User: The target is bacterial dephospho-CoA kinase: MKIIGIGGMNGSGKDTVAKYLSEKFGFLNASATEMFLEELKKRGWPPDRESKRKLSAEWRREFGLGVIVDKGVELFNADPKKYKGLAVGSLRNPGEADRVHELGGIMLWVDAEPSIRYERIQKNLAERKGTHVEENKTFEEFLAEEKAEMKHSGDAATLSMGDVKARADITLDNSANVDSFKKTIEKALAAYL

The starting minibinder is: PPTPAEERFREYLESKIESARDNPLFREEAERLLRELEAGGSVRALYREFSESLARRIRAANQ

Structure prediction before any mutation:
């Protein structure tokens, strides 16, 4: 079973990788967000940030730091002939990256130029929700927050984008357009696909 | 009495056994883990073992 774990910078377009692997190469796209939302619905909990945080902490406590990866493996193995591999997107803690490696998978890190990531985040907020919970963040404020998120904690249980990046086997750049990025994905993963 | 975590894991395994009727390897592993849970096994340890066993078995079957 081929396992590809995906992490990346905010606004990098990292969800495009899992979507492309699914659409082009027959991978199961195991979305952490969808797993959380499905479980929250099952429990009758509201699909808000606080409930996701509580569920995430509970799952890590009950099942371990790699629970999202392990749930992806289960989804794949329920019908193993249906898919060519497993893509687990939006990995945010180093314990998840470690789990990908323990299961024989590889970790991808998706990045793009900071100004491009900032503009994508601003555009997405304006187009999707129409609500501004994080409105008026300057580019300088964005960079400062990102620098704090990239600090290495040394603790596999702590959310640290820097510790996830340090575990990456392959880095992908998505500074250009989506078609260019798809070619970048194919070139980088040619030996694994 | 079982803890809430143990009860949720039991329900999880029972659900997987039901949903995988056409995949005997997956079902057998889930059934084995359910027996180990009933024998006092750790939820975390059994859950991790489940993924490792499935990954190993599918890789072998696909060679």
């Amino acid at each position: 079973m081929k396992i590809i774990g995906i992490g990346g910078m905010n606004g990098s377009g990292k969800d495009t990788v899992a979507k492309y692997l699914s659409e082009k190469f027959g991978f199961l796209n195991a979305s952490a967000t969808e797993m959380f939302l499905e479980e929250l619905k099952k429990r009758g909990w509201p699909p808000d940030r606080e409930s996701k945080r509580k569920l995430s902490a509970e799952w890590r406590r009950e099942f371990g730091l790699g629970v999202i990866v392990d749930k992806g493996v289960e989804l794949f193995n329920a019908d193993p002939k249906k898919y060519k591999g497993l893509a687990v997107g939006s990995l945010r803690n180093p314990g998840e990256a470690d789990r990908v490696h323990e299961l024989g998978g590889i970790m991808l890190w998706v990045d793009a130029e900071p100004s491009i990531r900032y503009e994508r985040i601003q555009k997405n907020l304006a187009e999707r929700k129409g609500t501004h919970v994080e409105e008026n963040k300057t580019f300088e404020e964005f960079l400062a927050e990102e620098k704090a998120e990239m600090k290495h904690s040394g603790d596999a249980a702590t959310l640290s984008m820097g510790d996830v990046k340090a575990r990456a086997d392959i880095t992908l750049d998505n500074s250009a357009n989506v078609d260019s990025f798809k070619k970048t994905i194919e070139k980088a993963l040619a030996a694994y696909l | 009495p079982p803890t809430p975590a143990e009860e949720r894991f039991r329900e999880y395994l029972e659900s997987k056994i039901e949903s995988a009727r056409d995949n005997p390897l997956f079902r057998e592993e889930a059934e084995r883990l359910l027996r180990e849970l009933e024998a006092g096994g750790s939820v975390r340890a059994l859950y991790r073992e489940f993924s490792e066993s499935l990954a190993r078995r599918i890789r072998a079957a696909n060679q």

Model: All structures and effects discussed here come from computation, not from experiment.

User: What is the expected binding outcome of S51V relative to the start?

Model: Likely improved. The start has no reliable pose, whereas V51, on the binder's third helix, settles against target D70 and V73. Replacing a hydroxyl with a branched nonpolar group probably provides a hydrophobic foothold. This becomes the baseline.

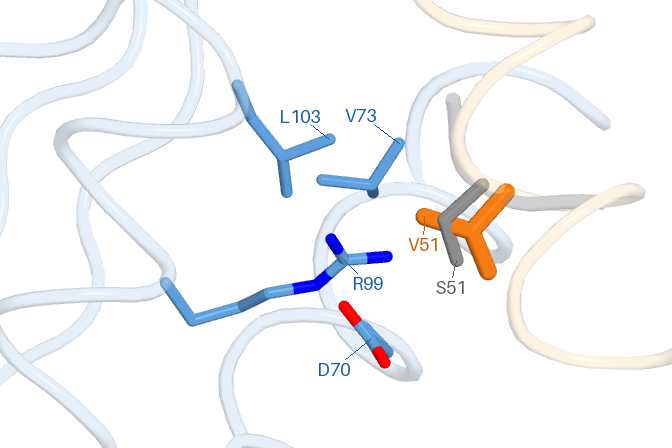
S51V near target D70, V73, R99 and L103, with the old side chain gray, the new one orange and target residues blue. The close-ups each come from a single predicted structure, whose polar contacts are dashed; a bond that most other predictions lack is treated as absent in the text.

User: Is K16Y+A55R a stronger or weaker binder than the baseline?

Model: Much weaker, by prediction. Binder K16 only grazes target E74, and A55 grazes target M1 and N77. With larger residues at both, no dependable pose emerges. Crowding is plausible, but either swap could be responsible, and both are dropped.

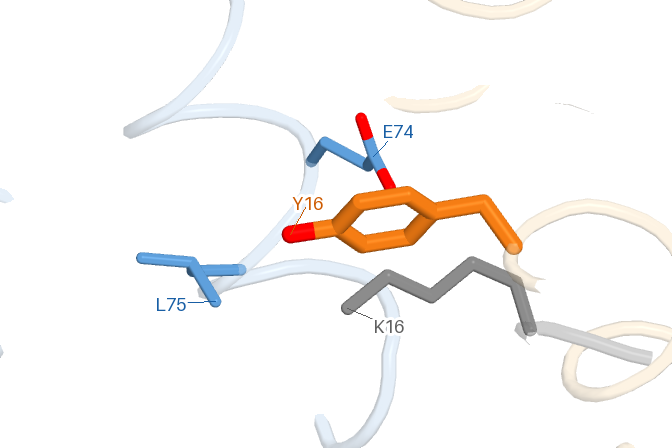
K16Y beside target E74 and L75.

User: Quick check on R44K+I58L: gain, loss, or wash?

Model: A predicted gain, and the new baseline. K44 lies against target F63 and G64, as arginine does. L58 keeps isoleucine's contacts with target N77 and P80, adds M1 and F76, and forms a backbone-to-backbone hydrogen bond with M1. Elsewhere, binder R48 gains a hydrogen bond to target R99, while binder N23 and F26 lose contacts. Leucine's shape may fit better, though neither swap is isolated.

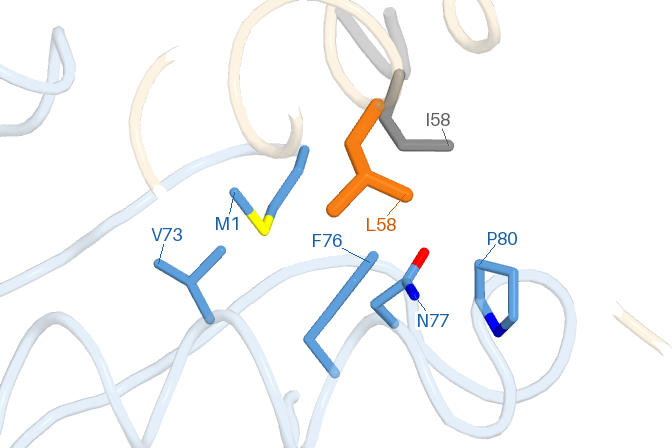
I58L among target M1, V73, F76, N77 and P80.

User: How should V51S+L54Q compare with the baseline?

Model: Binding is likely far poorer, so the baseline stays. V51 rests on target D70, V73 and L103, and L54 on V73 and N77. Making both polar leaves no convincing pose, probably because V73 loses its hydrophobic cover.

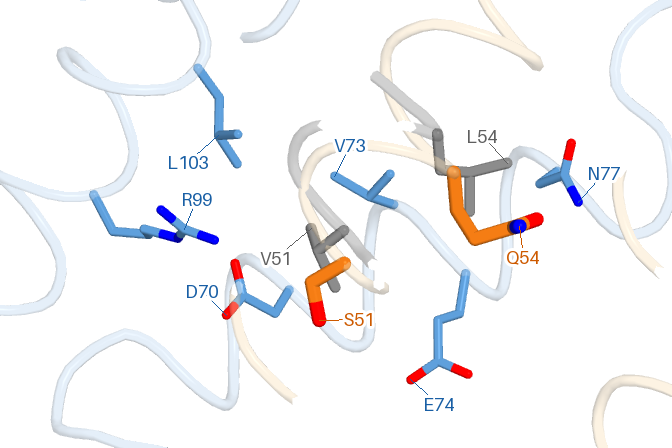
V51S+L54Q near target D70, V73, E74, N77, R99 and L103.

User: Stronger or weaker with K16E+R48A?

Model: Predicted much weaker, with no settled pose, so neither is kept. K16E puts a negative charge near target E74, which may repel it. R48 bonds to target R99 through its own backbone, which alanine also has, so that contact alone explains little.

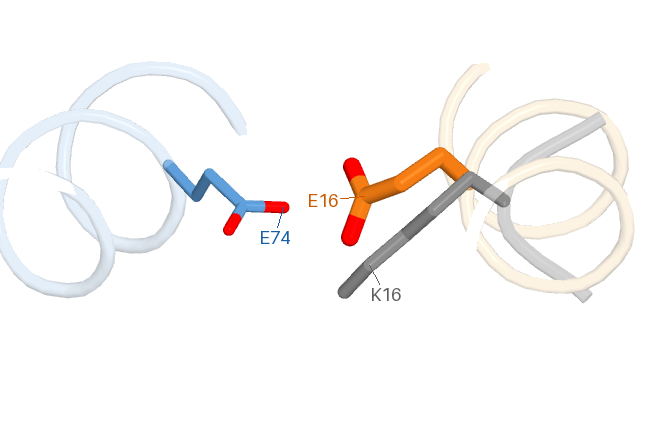
K16E beside target E74.

User: Y12K+F50Y+A55V: gain, loss, or wash?

Model: A computed gain, and all three carry forward. On the first helix, K12 trades tyrosine's hydrogen bond to target E74 for a salt bridge. Y50 presses on E74 and V55 on target V73, where their predecessors only brush them. Binder R59 also reaches target M1. Charge pairing and closer packing may both help.

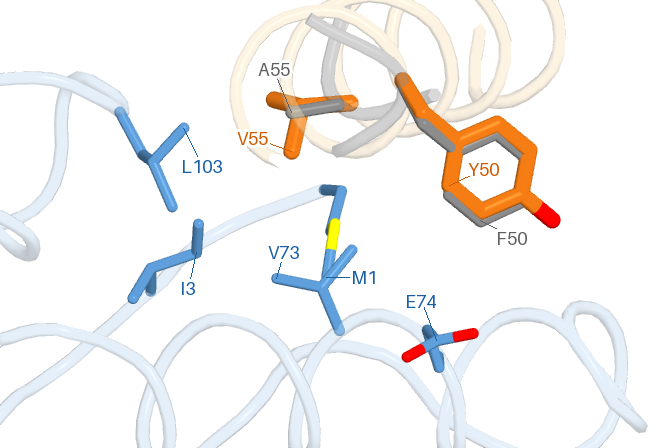
A55V and F50Y near target M1, I3, V73, E74 and L103.

User: What is expected of K44R+V51S+V55A?

Model: Likely severely impaired, so the baseline holds. K44 sits on target F63 and G64, and both valines touch target V73. The variant has no reliable pose, plausibly because serine and alanine supply too little nonpolar surface.

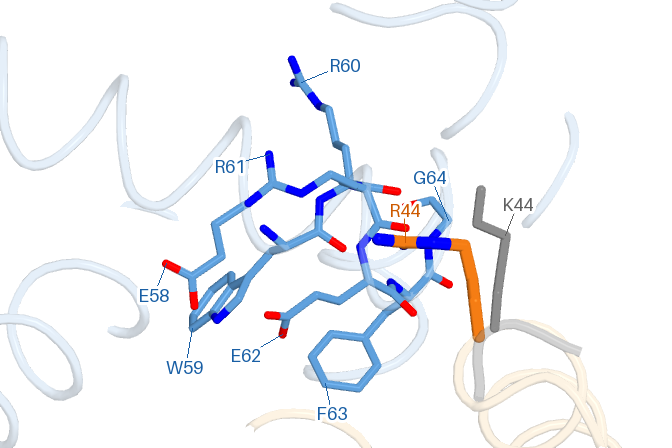
K44R near target E58 and the stretch from W59 to G64.

User: Is E29V+E31R stronger or weaker?

Model: Neither, it is predicted about on par and is not kept. Both positions are on the second helix, with no lasting target contact before or after. Elsewhere, binder R57 gains a hydrogen bond to target N77, while V51 loses target L103.

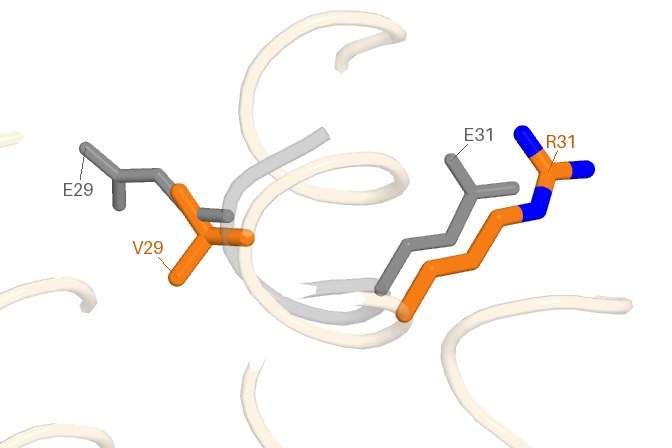
E29V+E31R, with no target residue close enough to draw.

User: Gain, loss, or wash for E28A+E52T?

Model: A predicted wash, leaving the baseline unchanged. Position 28 stays off the interface. E52 forms a salt bridge with target R99 but sits near the like-charged target E102. Threonine hydrogen-bonds to R99 instead, so losing the attraction and the repulsion may even out.

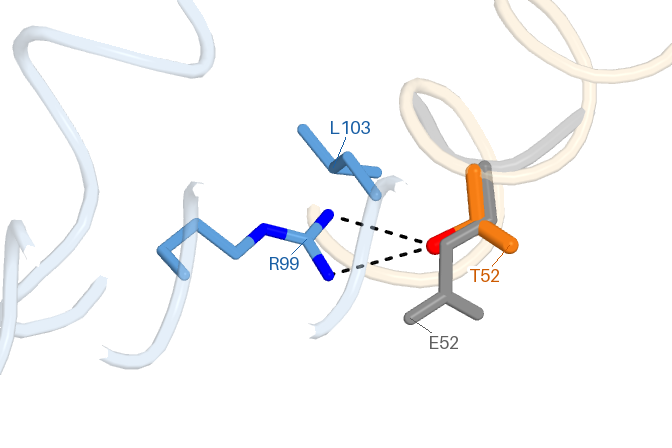
E52T near target R99 and L103.

User: What is the expected outcome of K44R alone?

Model: Likely comparable, so lysine stays. Arginine keeps the contacts with target F63 and G64 and adds a hydrogen bond to target R61's backbone, without evident benefit. That points to the valine swaps as the trouble in K44R+V51S+V55A.

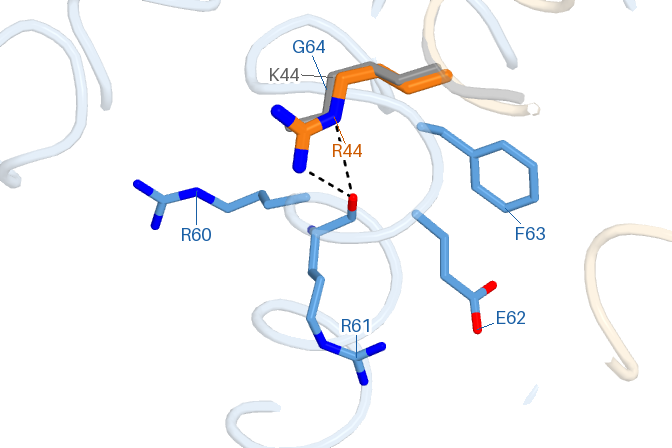
K44R beside target R60, R61, E62, F63 and G64.

User: Does Y47W bind more strongly or more weakly?

Model: Far more weakly in the prediction, and it is discarded. Y47 nestles against target F63, D70 and E74 and hydrogen-bonds to E74. Tryptophan gives no dependable pose, suggesting that the site needs tyrosine's dimensions, its hydroxyl, or both.

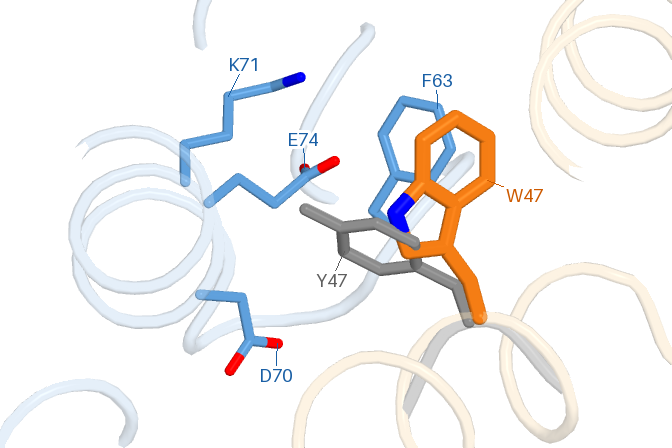
Y47W among target F63, D70, K71 and E74.

User: And F9L+F26M+E31R+E52T: gain, loss, or wash?

Model: A modelled gain, making this the baseline. Positions 9, 26 and 31 have no stable target contact either way, and T52 again replaces the salt bridge to target R99 with a hydrogen bond. Binder V55 picks up target M1 and I3, while Y50 and V51 lose some packing. E31R and E52T each appeared in a neutral step, and the contacts do not clearly explain this result.

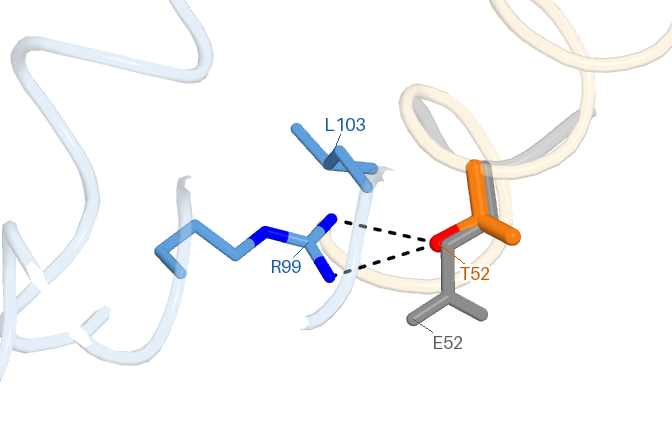
E52T beside target R99 and L103.

User: How is A5E+Y47H+Y50F+L54Q expected to fare?

Model: Likely much worse, with no convincing pose, so the baseline stands. A5E places an acid against target E62, Y47H removes the tyrosine bonded to target E74, and L54Q puts a polar group on target V73. Y50 only skims E74. Several causes are plausible, and none is isolated.

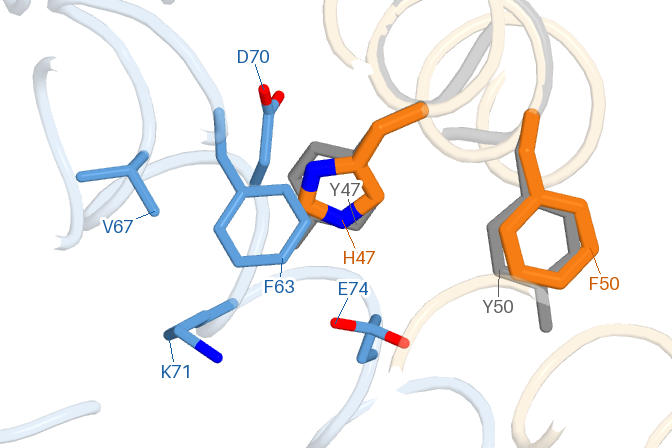
Y47H and Y50F near target F63, V67, D70, K71 and E74.

User: Stronger or weaker with R8A+R57D?

Model: Predicted stronger, and both carry forward. R8 forms salt bridges with target E58 and E62 but lies near the positive target R43, and alanine gives up all of this. Position 57 has no persistent contact before or after. Relieved repulsion might outweigh the lost bridges, but R57D could also contribute.

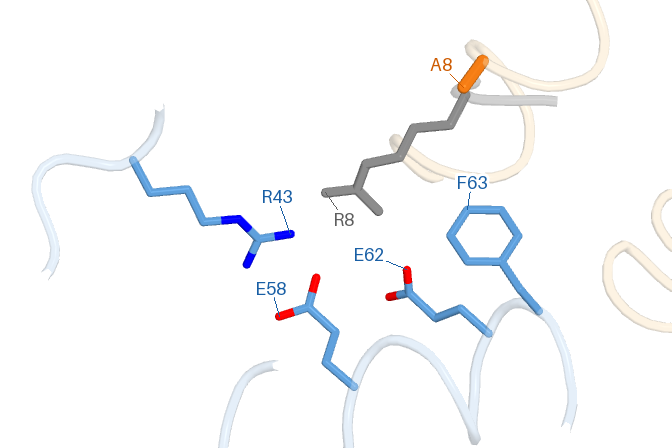
R8A near target R43, E58, E62 and F63.

User: A5I+R48Y+V51A+L58N: gain, loss, or wash?

Model: A large predicted loss, with no settled pose, so none is kept. R48Y removes a salt bridge to target E102, V51A shrinks the side chain on target D70 and V73, and L58N turns polar against target M1, F76 and P80. A5I may also crowd target E62 and F63.

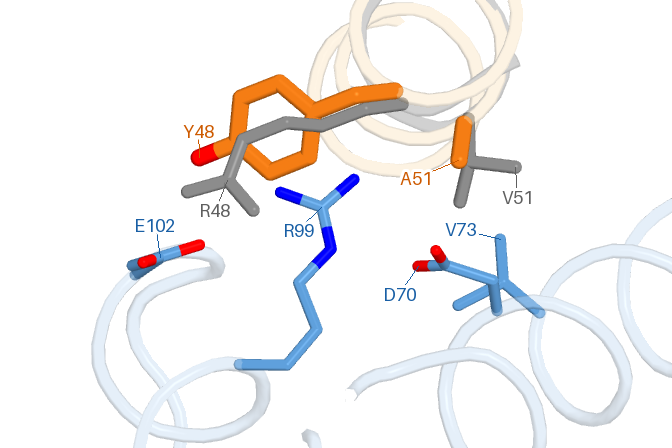
R48Y and V51A near target D70, V73, R99 and E102.

User: What is the expected outcome of Y47M+Y50F+V55Y+L58N?

Model: Likely greatly impaired, without a reliable pose, so the baseline remains. Positions 47 and 50 lose their hydroxyls near target E74, and L58's hydrophobic side chain goes. Tyrosine may also be too bulky where V55 fits among target M1, I3, V73 and L103.

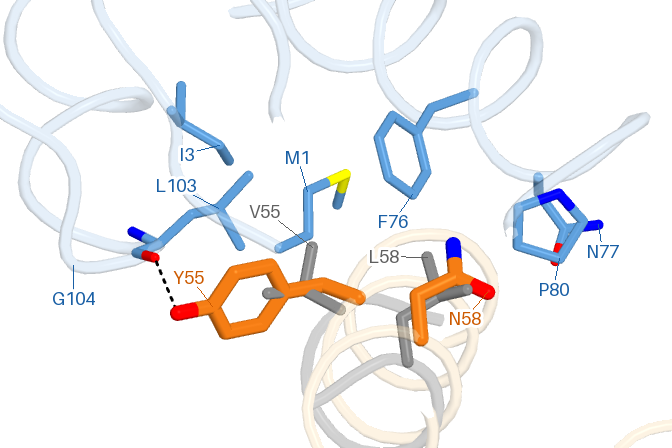
V55Y and L58N near target M1, I3, F76, N77, P80, L103 and G104.

User: Which design is best overall?

Model: The baseline from the R8A+R57D step, predicted to be far better than the start and to have a confident interface: PPTPAEEALREKLESKIESARDNPLMREEARRLLRELEAGGSVKALYREYVTSLVRDLRAANQ

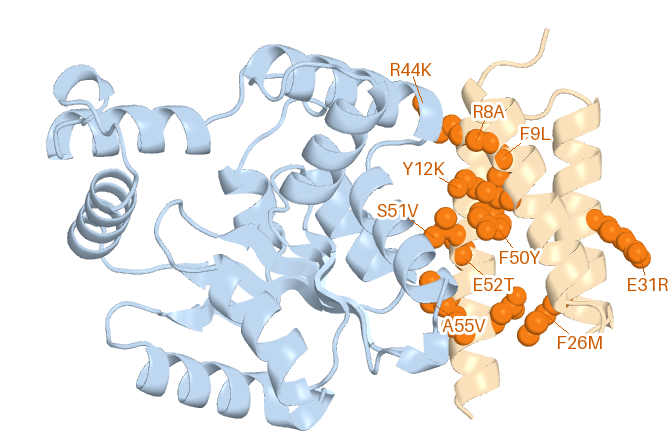
The final complex, with the target pale blue, the binder pale orange and side chains that differ from the start as orange spheres.

User: What does this target want from a binder?

Model: The predictions favor a hydrophobic stripe along the binder's third helix: V51, L54 and V55 around target V73, and L58 against target M1, F76, N77 and P80. They also favor tyrosine at 47, packing on target F63 and D70 and hydrogen-bonding to E74. Single swaps support V51 and Y47, while the others rest on combined changes.

Polar partners line the edges: binder K12 pairs with target E74, R48 with E102, T52 with R99, and R59 with the backbone of M1 and L103. Binder A5 offers a small side chain to target E62 and F63, and position 44 accepts lysine or arginine.

The predictions argue against tryptophan at 47 and, less directly, against polar or smaller residues in the stripe, bulky ones at 55, and acids facing target E62 or E74.